Researcher: The target is the protein with UniProt accession P78833: MSFPASTHVYIAKIIGKKGEGDKILDLLSKVNEHVLKSEPFTKTYYFARDAKNPDYIFGLELYDSKEVLENSHKTSNPFLAFANYLTSTHAPLAEPLQLLNFKVVDGHLDKDNLGPDAKDYVLYTEYTGDSATLKQQLTVNPKADTSLIIHSLDDPSLYAVVTRYSKSGIEPGPAEISGATSVSQQVIYSGVGFLNRP

The starting binder is this antibody Fv: VH: QVQLQQWGAGLLKPSETLSLTCAVYGGSFSDYFWSWIRQPPGKGLEWIGEIYHSGETDYNPSLQSRVTISVETSKNQFSLKLSSVTAADTAVYYCAREVWDFGYLDYWGRGTLVTVSS VL: DIEMTQSPDSLAVSLGERATINCRSSQSVLFSDNNKNYLAWYQQNPGQPPKLLIYWASTRESGVPDRFSGSGSGTDFTLTISSLQAEDVAVYYCQQYRTRPWTFGQGTKVEIK

Where do they meet?

Modeller: None of these binders has been made or assayed, so structures and binding effects alike are computed. Numbering is sequential along each chain; H: and L: mark the binder's heavy and light chains, and target residues have no prefix.

CDR-H3 lies against Ser6, Ser65 and the helix carrying Lys66, Glu67 and Glu70. CDR-H2 reaches the strand residues Lys103 and His151 and the loop at Leu153. The light chain covers the target's N-terminal loop around Pro4 and Ala5, along with Phe41, Lys43 and Asp64. Each mutant is compared with the reference, the best design so far.

Researcher: H:Trp100 rests against Lys66, Glu67 and Glu70. What happens to binding with H:tryptophan 100 to asparagine?

Modeller: Predicted binding gets much weaker, and the mutant cannot be placed reliably on the target. A small amide probably cannot cover the helix's long side chains as the broad indole does.

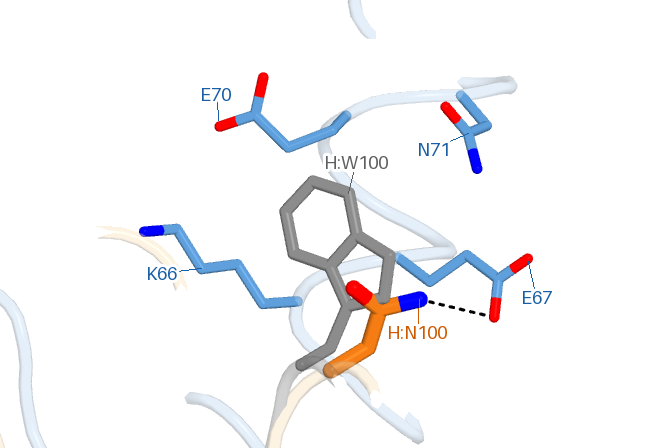
H:tryptophan 100 to asparagine, with the old side chain gray, the new one orange, and target residues Lys66, Glu67, Glu70 and Asn71 blue. The close-ups each come from a single predicted structure, whose polar contacts are dashed; the text counts only contacts that most of the models share.

Researcher: In CDR-L1, L:Phe31 touches Met1 and Pro4. Does L:phenylalanine 31 to isoleucine enhance affinity over the reference?

Modeller: No, predicted affinity is greatly diminished. The binding geometry is uncertain, but a branched side chain may be a poor substitute for a flat ring against proline.

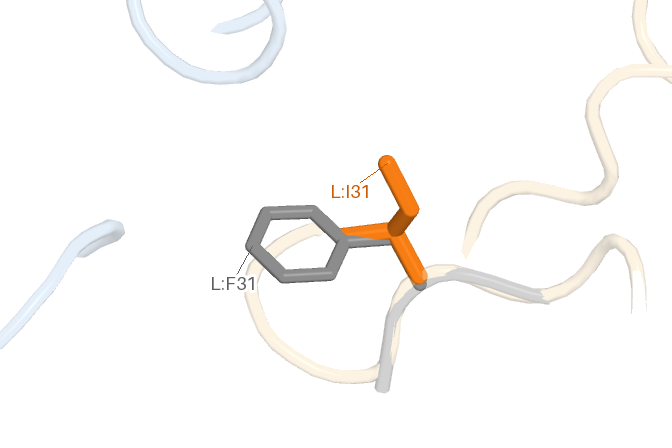
L:phenylalanine 31 to isoleucine, with the old binder superimposed on the new pose.

Researcher: At that same contact with Met1 and Pro4, does L:phenylalanine 31 to tyrosine strengthen the hold?

Modeller: Yes, it strengthens modelled binding, and this mutant becomes the reference. L:Tyr31 keeps Pro4 but leaves Met1. Elsewhere, H:Glu56 settles against Lys103, and L:Arg100 no longer sits near that like charge. Keeping the ring probably preserves the fit to proline, though no contact explains what the hydroxyl adds.

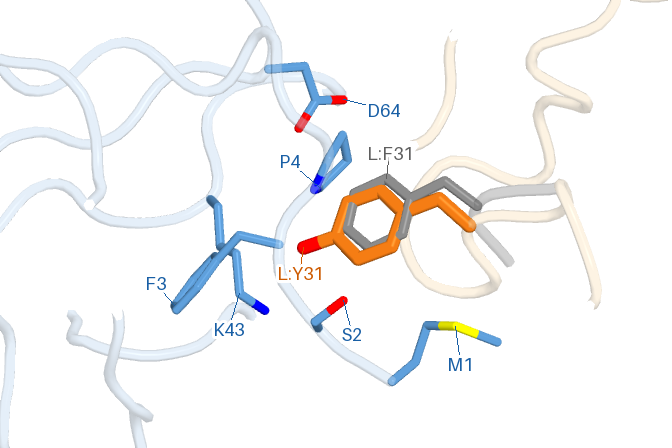
L:phenylalanine 31 to tyrosine, with target residues Met1, Ser2, Phe3, Pro4, Lys43 and Asp64.

Researcher: H:Phe33, in CDR-H1, now only grazes Leu153. Would you expect H:phenylalanine 33 to glutamine to loosen the hold?

Modeller: Yes, the predicted hold loosens sharply, and no dependable complex emerges. So faint a contact does not explain the loss; the ring may support neighbouring binder loops.

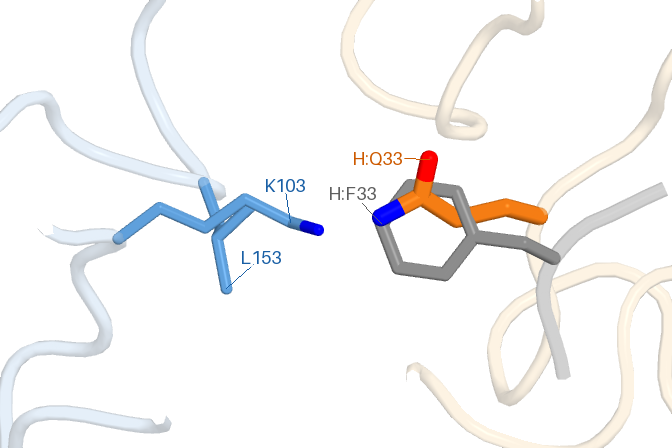
H:phenylalanine 33 to glutamine, with target residues Lys103 and Leu153.

Researcher: In CDR-H2, H:Tyr52 hydrogen-bonds to Lys66 and leans on Leu153. Is binding lost with H:tyrosine 52 to histidine?

Modeller: Yes, computed binding declines steeply, leaving the new contacts uncertain. Histidine is shorter and more polar, so it may fail to span the helix and the Leu153 loop.

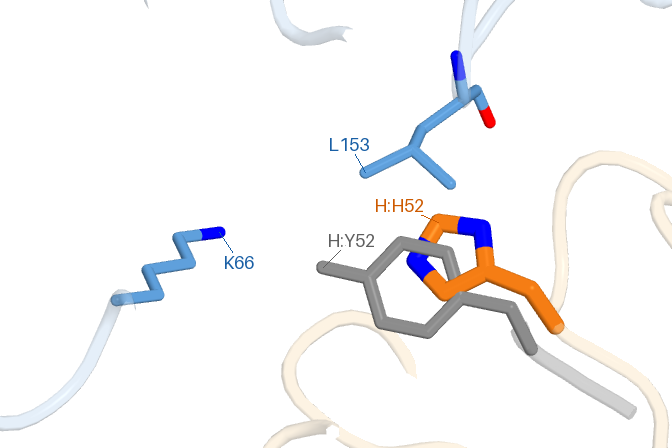
H:tyrosine 52 to histidine, with target residues Lys66 and Leu153.

Researcher: In CDR-H3, H:Phe102 sits against Ser6, Ser65 and Glu67. What happens if we go with H:phenylalanine 102 to arginine?

Modeller: Binding is predicted to get far weaker, with no trustworthy placement. Although arginine could in principle pair with Glu67, this spot seems to need an aromatic face more than a positive charge.

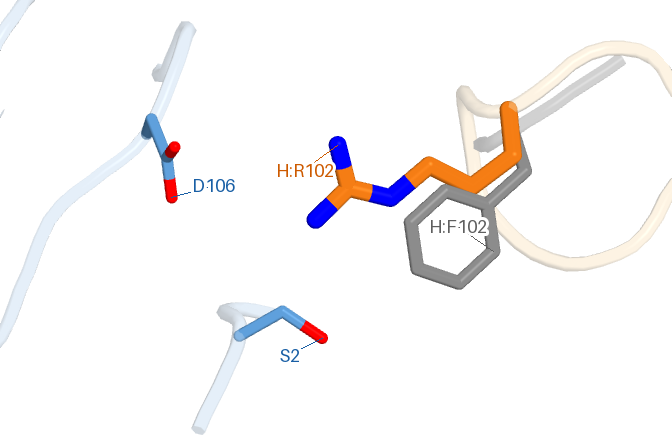
H:phenylalanine 102 to arginine, with the old binder superimposed on the new pose and target residues Ser2 and Asp106.

Researcher: Its neighbour H:Asp101 touches Ser6 and Ser65 and hydrogen-bonds to the Lys66 backbone. Does the H:aspartate 101 to glycine mutant show enhanced affinity?

Modeller: No, expected affinity is much diminished, and the complex is poorly defined. Glycine has no side chain to make that hydrogen bond and may also leave the loop too flexible.

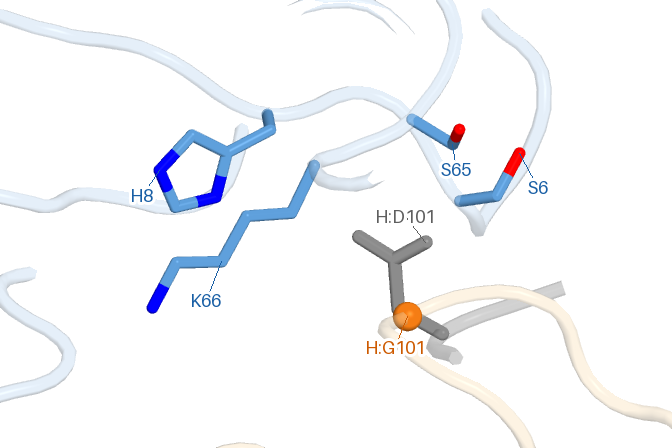
H:aspartate 101 to glycine, with target residues Ser6, His8, Ser65 and Lys66.

Researcher: Back where H:Phe102 meets Ser6, Ser65 and Glu67, does H:phenylalanine 102 to tryptophan strengthen the hold?

Modeller: Yes, predicted binding strengthens greatly, and the mutation joins L:Tyr31 in the reference. H:Trp102 keeps both serines, reaches Asp64 and Val68, and hydrogen-bonds to Glu67. Nearby, H:Asp101 trades its Ser6 contact for a hydrogen bond to Ser65, while L:Asp33 loses a salt bridge to Lys43. The likely advantage is a larger aromatic face that also carries a hydrogen-bond donor.

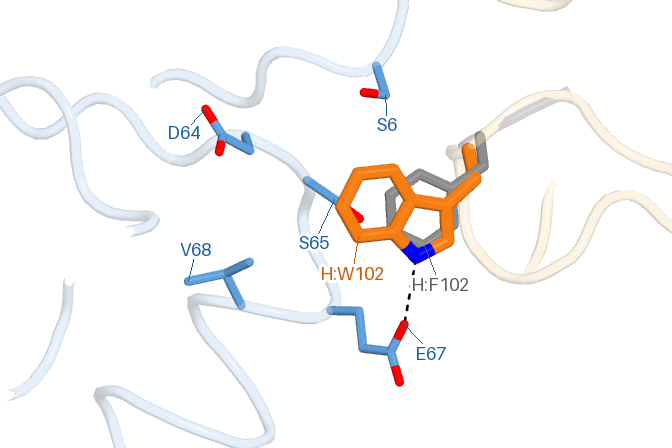
H:phenylalanine 102 to tryptophan, with target residues Ser6, Asp64, Ser65, Glu67 and Val68.

Researcher: H:Ser54, in CDR-H2, hydrogen-bonds to the Leu153 backbone. Would you expect H:serine 54 to asparagine to loosen the hold?

Modeller: Yes, the modelled hold loosens slightly. H:Asn54 only brushes Leu153 and Asp154, and H:Glu56 loses its salt bridge to Lys103 and approaches the like-charged Asp154. Despite new hydrogen bonds elsewhere, the shorter serine seems to fit this loop better.

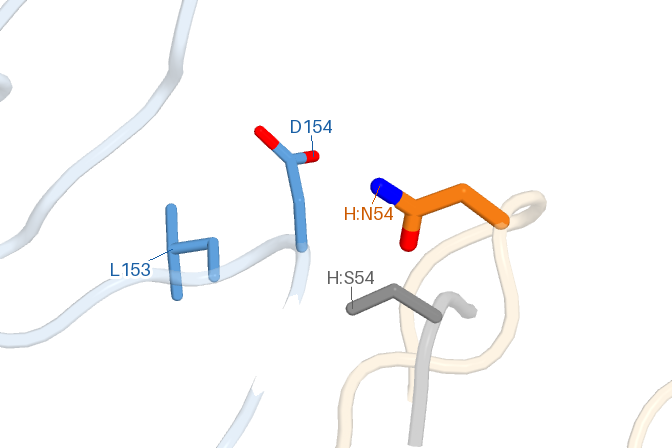
H:serine 54 to asparagine, with target residues Leu153 and Asp154.

Researcher: H:Trp100 still covers Lys66, Glu67 and Glu70. Is binding lost with H:tryptophan 100 to methionine?

Modeller: Yes, predicted binding declines severely, without a reliable arrangement. Since both a polar and a hydrophobic replacement fare badly, the indole's size and flat shape probably matter.

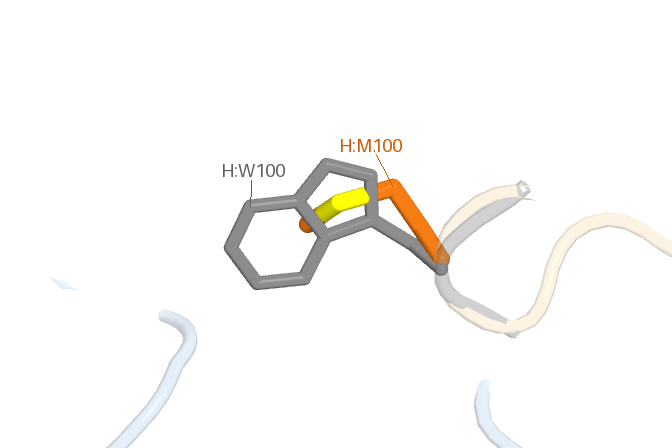
H:tryptophan 100 to methionine, with the old binder superimposed on the new pose.

Researcher: In CDR-H2, H:Glu56 forms a salt bridge with Lys103, hydrogen-bonds to His151 and touches Leu153. What happens with H:glutamate 56 to phenylalanine?

Modeller: Computed binding improves, making this the reference. H:Phe56 lies across Lys103, His151, Ser152 and Leu153. Lys103 also loses its salt bridge to H:Asp58, but pairs with H:Asp101 and touches H:Phe33, although L:Arg100 is close again. Broader packing, with a new partner for the lysine, plausibly outweighs the lost polar bonds.

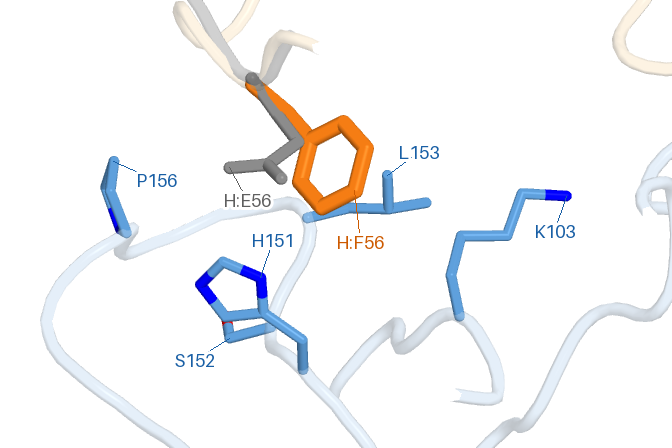
H:glutamate 56 to phenylalanine, with target residues Lys103, His151, Ser152, Leu153 and Pro156.

Researcher: With H:Phe33 now against Lys103, does H:phenylalanine 33 to methionine enhance affinity?

Modeller: No, predicted affinity is comparable, so the reference stays. H:Met33 skims Lys103 and Leu153, and H:Tyr52 switches from packing against Lys66 to hydrogen-bonding with it. Hydrophobic bulk may suffice here, which would fit glutamine's poor showing, although that mutant has a different background.

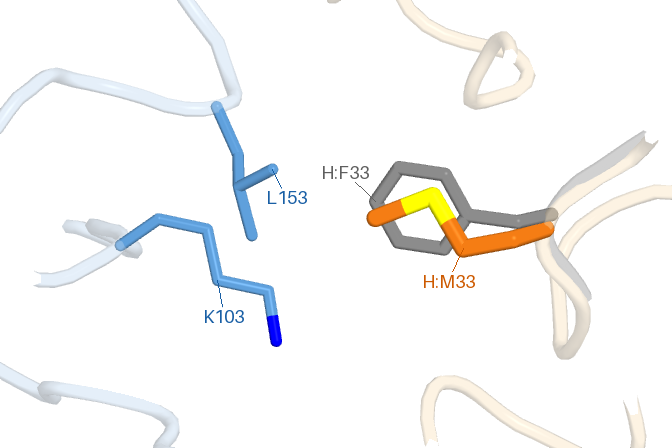
H:phenylalanine 33 to methionine, with target residues Lys103 and Leu153.

Researcher: H:Asp101 now bonds to Ser65, the Lys66 backbone and Lys103. Does H:aspartate 101 to leucine strengthen the hold?

Modeller: No, modelled binding gets far weaker, and the binder's position is doubtful. Leucine supplies bulk but cannot make those polar bonds. Together with glycine, it suggests that the carboxylate is what counts.

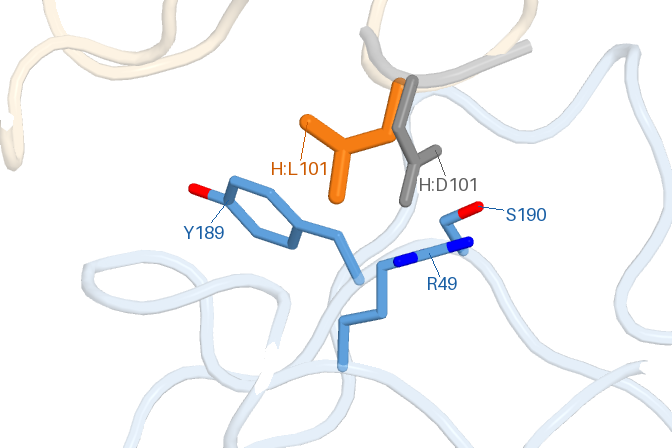
H:aspartate 101 to leucine, with the old binder superimposed on the new pose and target residues Arg49, Tyr189 and Ser190.

Researcher: L:Tyr38, in CDR-L1, rests on Pro4. Would you expect L:tyrosine 38 to histidine to loosen the hold?

Modeller: Yes, it is predicted to loosen a little. L:His38 scarcely reaches Pro4, L:Arg98 loses its contacts with Phe3 and Pro4, and H:Trp102 leaves Val68, though H:Asp31 gains a salt bridge to Lys66. The smaller ring probably supports the N-terminal loop less well.

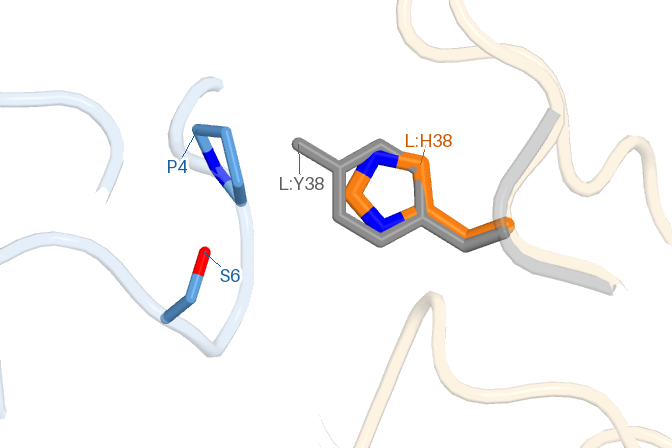
L:tyrosine 38 to histidine, with target residues Pro4 and Ser6.

Researcher: Which design is best overall?

Modeller: The one combining L:phenylalanine 31 to tyrosine, H:phenylalanine 102 to tryptophan and H:glutamate 56 to phenylalanine. It is predicted to bind far better than the start, with a confidently modelled interface.

Its sequence is: VH: QVQLQQWGAGLLKPSETLSLTCAVYGGSFSDYFWSWIRQPPGKGLEWIGEIYHSGFTDYNPSLQSRVTISVETSKNQFSLKLSSVTAADTAVYYCAREVWDWGYLDYWGRGTLVTVSS VL: DIEMTQSPDSLAVSLGERATINCRSSQSVLYSDNNKNYLAWYQQNPGQPPKLLIYWASTRESGVPDRFSGSGSGTDFTLTISSLQAEDVAVYYCQQYRTRPWTFGQGTKVEIK

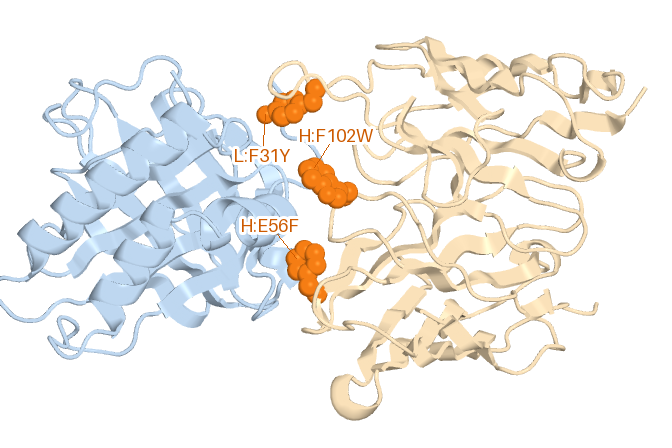
The whole final complex, with the target pale blue, the binder pale orange, and side chains that differ from the start as orange spheres.

Researcher: What does this target want from a binder?

Modeller: The predictions favor broad aromatic faces around a polar anchor. At the helix, that means tryptophans at H:100 and H:102 flanking H:Asp101. Around Lys103 and Leu153, they favor H:Phe56, H:Tyr52, a hydrophobic side chain at H:33 and, mildly, the small H:Ser54. At Pro4, they prefer tyrosine at L:31 and, more narrowly, at L:38, while L:Arg98 and L:Arg100 bond to the N-terminal backbone.

They argue against removing the carboxylate at H:101, giving up the rings at H:100, H:102 or L:31, shrinking H:Tyr52, or making H:33 polar. Charge matching alone looks like a poor guide: beside both Glu67 and Lys103, the predictions favor a ring over the opposite charge.